# Substitutions in an antibody Fv against BolA

The target was BolA from Gammaproteobacteria: MVTTHDIKQWIETGLSESRVISAEGDGHHFEAVVLCPTFEGQTALTRHRLVYNALGSHMQSDIHALSLKTYTPDEYERG

The starting Fv, with VH and VL each numbered sequentially: VH: QVQLQQSGPRLVRPSQTLSLTCAISGDSINLVIVFWSWIRQSPSRGLEWLGRTAVYMNPGNKYAVSVESRITVNPDTSRNQFTLQLNSVTPEDTALYYCARVGPGQPPPEYFDYWGQGTLVTVSS VL: QSALTQPASVSGSPGQSITISCTGTSSDIGRYDNVHWYQQHPDKAPKVLLYEVSKRLSGVSSRFSGSKSGNTASLTISGLQAEDQADYHCQSLDSSDVYVFGGGTKLTVL

Computed backbone of the complex, before any changes:
Amino acid sequence: MVTTHDIKQWIETGLSESRVISAEGDGHHFEAVVLCPTFEGQTALTRHRLVYNALGSHMQSDIHALSLKTYTPDEYERG
Amino acid sequence: QVQLQQSGPRLVRPSQTLSLTCAISGDSINLVIVFWSWIRQSPSRGLEWLGRTAVYMNPGNKYAVSVESRITVNPDTSRNQFTLQLNSVTPEDTALYYCARVGPGQPPPEYFDYWGQGTLVTVSS
Amino acid sequence: QSALTQPASVSGSPGQSITISCTGTSSDIGRYDNVHWYQQHPDKAPKVLLYEVSKRLSGVSSRFSGSKSGNTASLTISGLQAEDQADYHCQSLDSSDVYVFGGGTKLTVL
């Protein structure tokens, strides 16, 4: 059973300098807000792929669906 | 080592459905961060991305606005292949069709690194 | 549908330098370093030469270079050779996650 704590831990372990500031879900469909300074200069699609890559095999076997919002720390503070 | 092998009919009549298959070897359709796409090329429009599938995503499919009402890209994980279905074709859909991959990397790339051999599809009575 | 604008054709003599432009918008090329360049010889699939404006793929000659200013990216080929005669395409990703290509440029080496 996948929890929102699992999602947070996997992302933060697999994507250096990242911070998951919120994670919600029902065990199958999850939403996460991820901050990472390395998102600077990257498109939203590339940022999402970086998070998916950090999750690795968990995206194939453990997580049914994941919706993402991605920010740099600066972007998040401004808005 | 990654190879994309295309198959499908080369002549389709107007109003019918164009169907093409792309078989993948040396890679898995299930790979995280990888996208599997269809692109077509014609003298009048050049290269035109039609859509992609990514099995690990939900929604995993994305289509170009110009064809989104008529297109479906279907993964077949058991056969390690994916198909293009383009409904209600007209002569304007005559083109050289390619399947192509957006591959892995750090950071993940946004370009197509492997392409199929191409299939010239003619839509004609 | 944003499309990228390229000249339809360019030509040059062996040894010259030529430049092919690719103009997009502030929502694609102007916003990110996400323009890529492909070479396509007759009857062949496109082959990526440069990615992310100026980065060369392994095995690509240093005669190929790329740059960007505002909404316009440029591919420069120095020391033009007969084998460089091909079609050249630029490609980017727009703000709606749609892959967009330029119309292509036919390079003729005279």

Every structure and binding outcome here was computed from models of the complex, and none was measured.

## 1. VH N58L

With N58L in CDR-H2, predicted binding stayed about the same, and the starting design remained the incumbent. Asparagine had rested against target Ala65, while leucine also reached target His29 and Ser67. VL Asp97 gained a hydrogen bond to the target's Leu45 backbone, yet the added contacts brought no clear benefit.

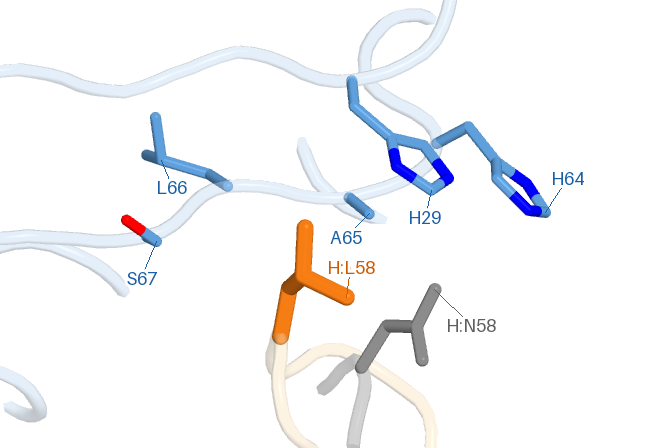
VH N58L, with the old side chain gray, the new one orange, and target residues including His29, Ala65 and Ser67 blue. Dashes in these pictures mark polar contacts in a single prediction; the discussion ignores those that don't recur across predictions.

## 2. VH P107I and E110S

This round paired P107I with E110S in CDR-H3, and the modelled interface deteriorated sharply. VH Pro107 had made no consistent contact, but VH Glu110 had hydrogen-bonded to target Thr43 and Thr46. The variant could not be placed reliably. Serine may have been too short for those hydroxyls, or losing proline may have loosened the loop.

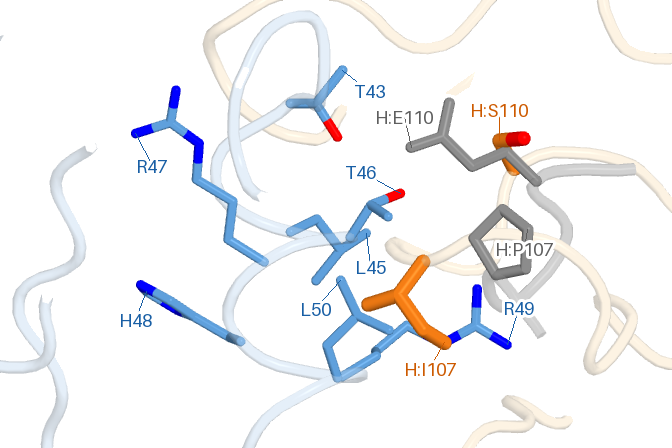
VH P107I and E110S overlaid on the incumbent's pose, with target Thr43, Thr46 and Arg49.

## 3. VL Y99K

The Fv carrying Y99K in CDR-L3 was predicted to bind far worse. Tyrosine had only grazed target Leu45, yet lysine left the binding orientation uncertain. So light a contact did not explain the loss; perhaps the ring supported neighbouring loops.

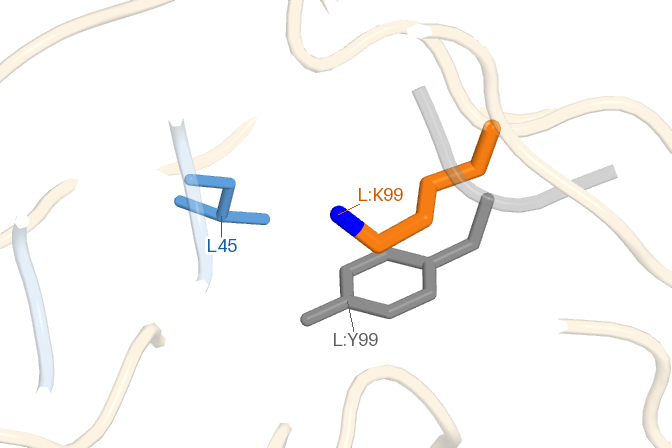
VL Y99K beside target Leu45.

## 4. VL Y32R

After Y32R in CDR-L1, predicted binding was much weaker. The ring had lain against target Gly41 and Thr43, and no dependable arrangement emerged with arginine. A flexible, charged side chain probably suited that loop surface poorly.

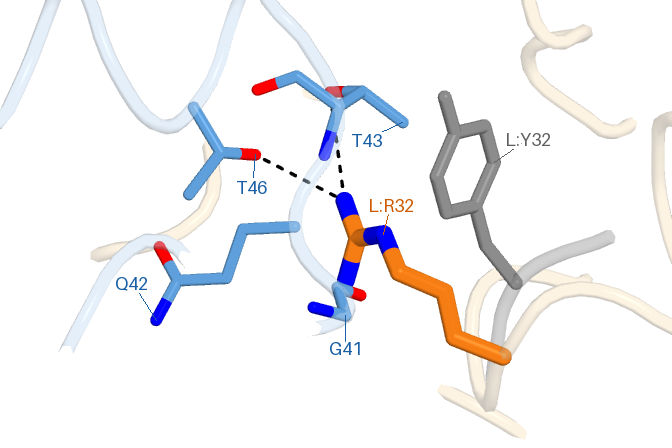
VL Y32R with target Gly41, Gln42, Thr43 and Thr46.

## 5. VH V32N and VL D97L

Combining VH V32N with VL D97L made the modelled interface far worse. Valine had nestled against target Tyr52 and Gln60, and aspartate against target Leu45; the variant had no trustworthy placement. Either making a greasy contact polar or removing a charge could have been responsible.

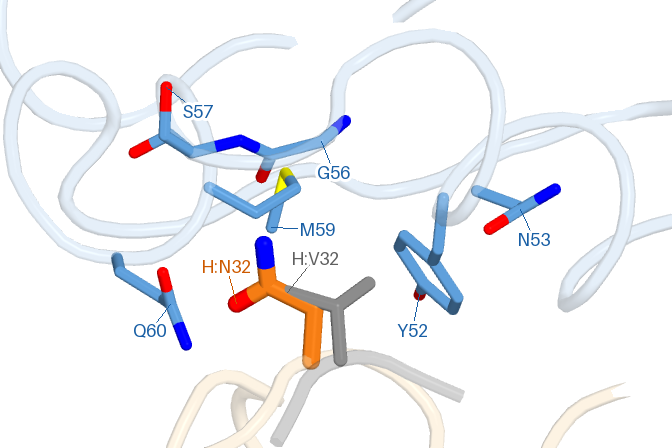
VH V32N overlaid on the incumbent's pose, with target Tyr52, Met59 and Gln60.

## 6. VH I33A

With I33A in CDR-H1, the modelled interface improved, and this variant became the incumbent. Alanine kept the backbone hydrogen bond and packing with target Arg49 but gave up isoleucine's contact with target Asn53. The VH Gly105 backbone now bonded to that asparagine, suggesting that the smaller side chain made room for CDR-H3. Meanwhile, VH Glu110 lost its bond to target Thr43.

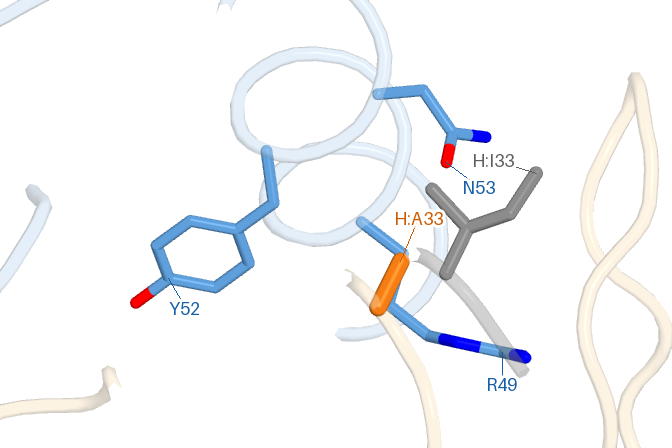
VH I33A with target Arg49, Tyr52 and Asn53.

## 7. VH F35I

Adding F35I in the same loop gave an Fv predicted to bind more tightly, and it was carried forward. Like phenylalanine, isoleucine sat against target Leu45 and Arg49. VH Met57 now reached that leucine too, and VH Glu110 regained its bond to target Thr43. A smaller hydrophobic group plausibly let the surrounding loops settle against the helix.

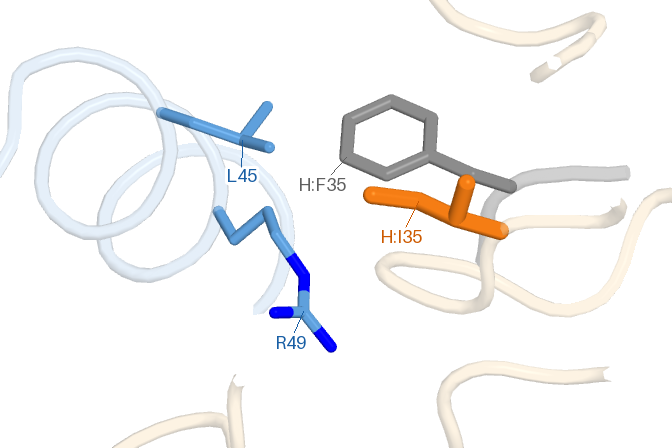
VH F35I with target Leu45 and Arg49.

## 8. VH Y56R and VL Y99N

VH Y56R came with VL Y99N, and the modelled interface deteriorated greatly. In the incumbent, VH Tyr56 had leaned on target Tyr52 and bonded backbone to backbone with target Leu66. Arginine instead hydrogen-bonded to the target backbone at Met59, Gln60 and Ile63, while VL Asn99 lost tyrosine's faint touch on target Leu45. Losing either ring may have outweighed the new polar contacts.

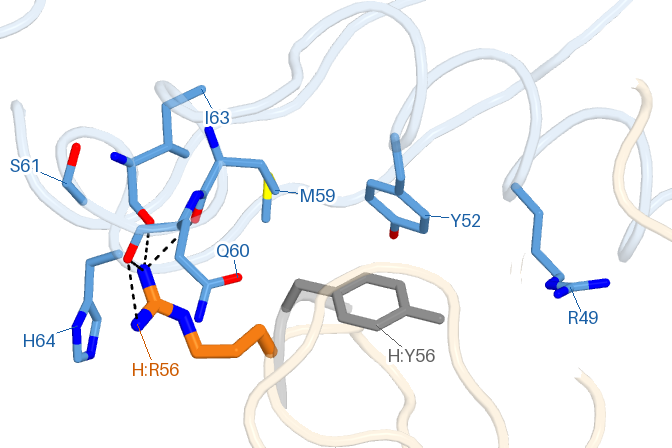
VH Y56R with target Tyr52, Met59, Gln60 and Ile63.

## 9. VH G105V and VL D97R

A variant with VH G105V and VL D97R was predicted to bind much more weakly. Glycine's backbone had bonded to target Asn53, while aspartate had touched target Leu45 and bonded to its backbone. The new complex was too uncertain to read. Valine may have strained CDR-H3, or arginine may have failed to replace aspartate as a hydrogen-bond acceptor.

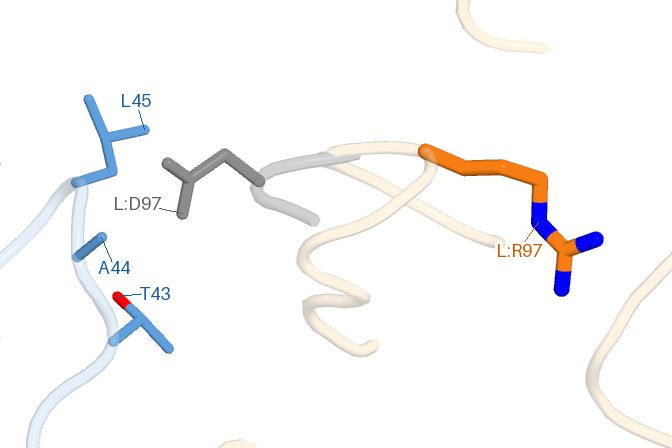
VL D97R overlaid on the incumbent's pose, with target Thr43, Ala44 and Leu45.

## 10. VL Y32L and L93V

Together, Y32L and L93V left predicted binding essentially level, so neither was kept. VL Leu32 retained tyrosine's contacts with target Gly41 and Thr43 and added Gln42. The shorter VL Val93 lost target Leu45 but held Thr43, which VH Glu110 now also pressed against. Set beside round 4, this suggested that VL position 32 could use nonpolar bulk without a ring.

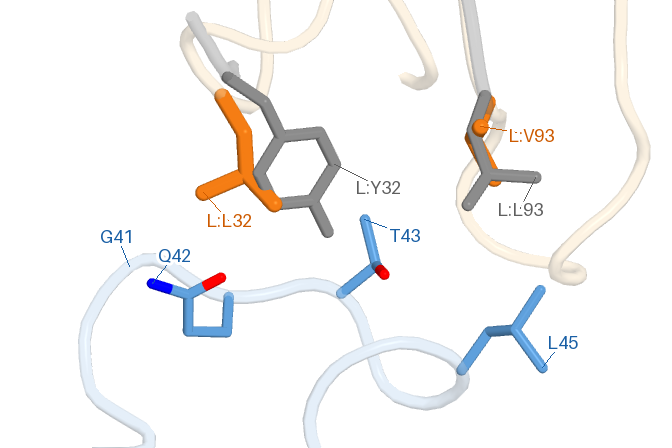
VL Y32L and L93V with target Gly41, Gln42, Thr43 and Leu45.

## 11. VH L31K and Q106L

The Fv with L31K and Q106L was predicted to bind better and became the incumbent. VH position 31 only brushed target Gln60, before and after. VH Leu106 traded glutamine's hydrogen bond to target Asn53 for glancing contacts with target Leu50 and Asn53.

Elsewhere, VH Asn58 gained a hydrogen bond to target Ser67, while VH Val32 and Ala33 lost packing against target Met59 and Arg49, respectively. These shifts did not clearly explain the gain, and neither substitution could take sole credit.

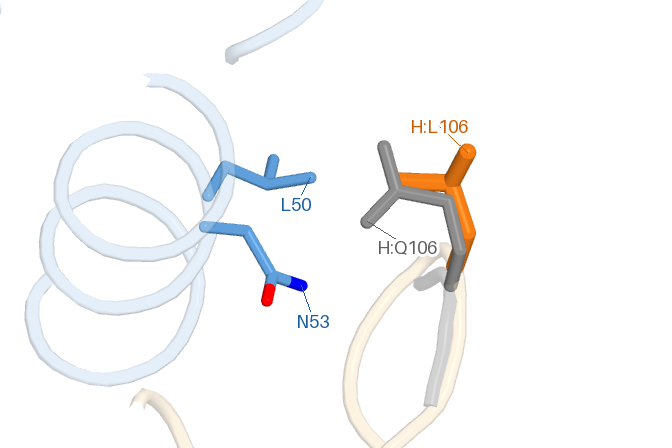
VH Q106L with target Leu50 and Asn53.

## 12. VH E110S and VL N34L

Under VH E110S and VL N34L, the modelled interface deteriorated severely. Glutamate had bonded to target Thr43 and Thr46, whereas asparagine had merely skimmed Thr43. As in round 2, no reliable complex emerged. The repetition pointed toward the glutamate, although E110S was never tried alone.

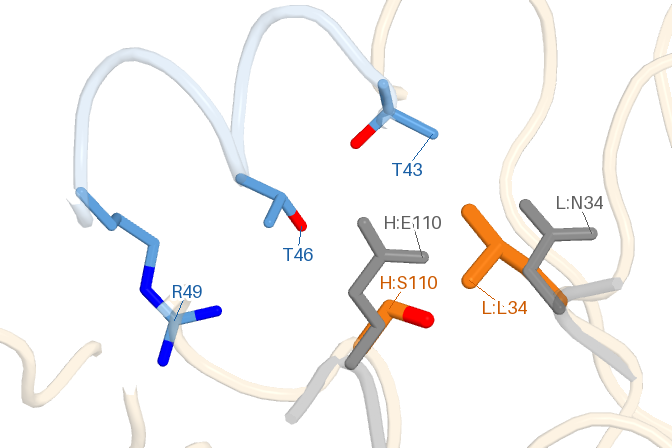
VH E110S and VL N34L overlaid on the incumbent's pose, with target Thr43, Thr46 and Arg49.

## 13. VH L106V

L106V made little difference to predicted binding, and leucine stayed. Valine lost the marginal contact with target Leu50 and kept the one with target Asn53, consistent with a position at the interface's edge.

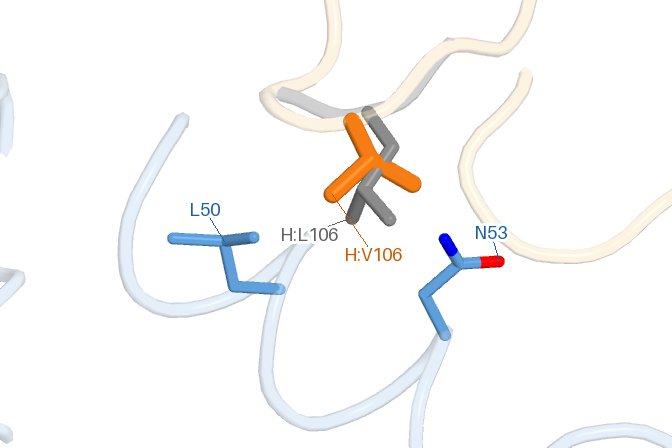
VH L106V with target Leu50 and Asn53.

## 14. VH P108A and VL Y99N

With VH P108A and VL Y99N, the Fv was predicted to bind far worse. Alanine preserved proline's packing against target Arg49 and Leu50, and its backbone gained bonds to target Thr46 and Arg49. VH Glu110 and VL Asn34 also added contacts, while VL Asn99 lost touch with target Leu45. The contacts did not account for the drop, but every variant lacking VL Tyr99 had fared badly.

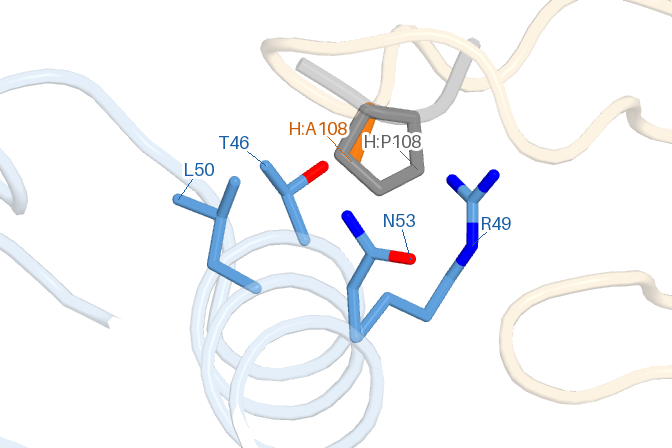
VH P108A with target Thr46, Arg49, Leu50 and Asn53.

## 15. VH N30D

The modelled interface held steady with N30D, and the incumbent stood. Both residues made a backbone hydrogen bond to target Gln60, which probably made the side chain's charge unimportant.

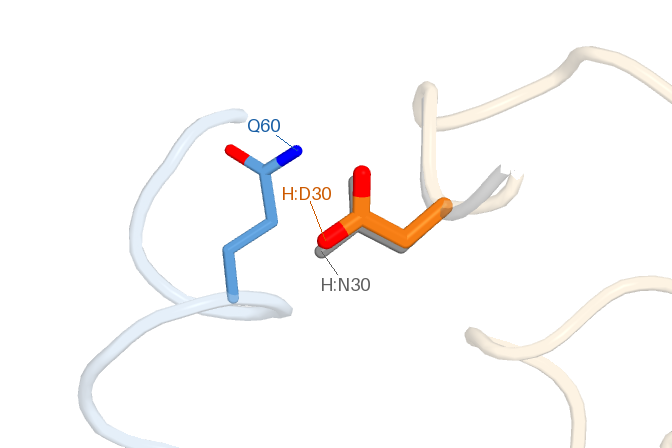
VH N30D beside target Gln60.

## What the predictions favored

The best design came from round 11 and carried VH L31K, I33A, F35I and Q106L. Its interface was modelled with confidence, and it was predicted to bind far better than the start.

Its sequence: VH: QVQLQQSGPRLVRPSQTLSLTCAISGDSINKVAVIWSWIRQSPSRGLEWLGRTAVYMNPGNKYAVSVESRITVNPDTSRNQFTLQLNSVTPEDTALYYCARVGPGLPPPEYFDYWGQGTLVTVSS VL: QSALTQPASVSGSPGQSITISCTGTSSDIGRYDNVHWYQQHPDKAPKVLLYEVSKRLSGVSSRFSGSKSGNTASLTISGLQAEDQADYHCQSLDSSDVYVFGGGTKLTVL

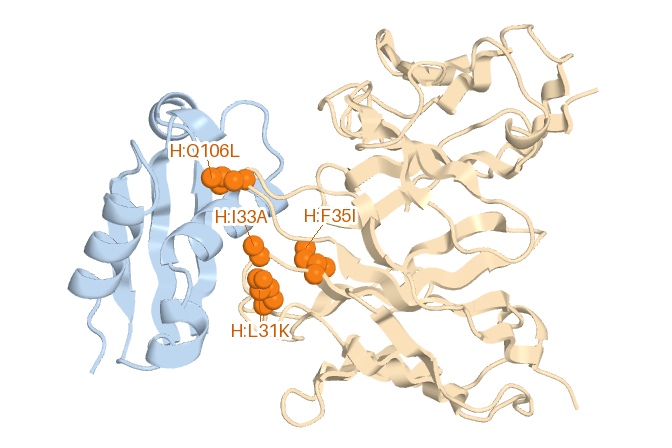
The final complex, with BolA pale blue, the Fv pale orange and side chains differing from the start as orange spheres.

The predictions favored a close fit around the target helix bearing Leu45, Arg49, Tyr52 and Asn53. That meant a small residue at VH 33, a compact hydrophobe at VH 35, and packing from VH Val32, Tyr56, Met57 and Pro108. Backbone groups of VH Ala33, Gly103 and Pro109 held target Arg49, while VH Gly105 held target Asn53.

Around this core, the favored models kept VH Glu110 for target Thr43 and Thr46, VL Asp97 for the target's Leu45 backbone, and uncharged packing groups at VL 32 and 93. They argued against lysine at VL 99 and arginine at VL 32. Less directly, paired substitutions cautioned against shortening VH Glu110 or replacing VL Asp97 or VH Tyr56. Extra contacts alone did not ensure better predicted binding, whereas trimming bulk at VH 33 and 35 improved it.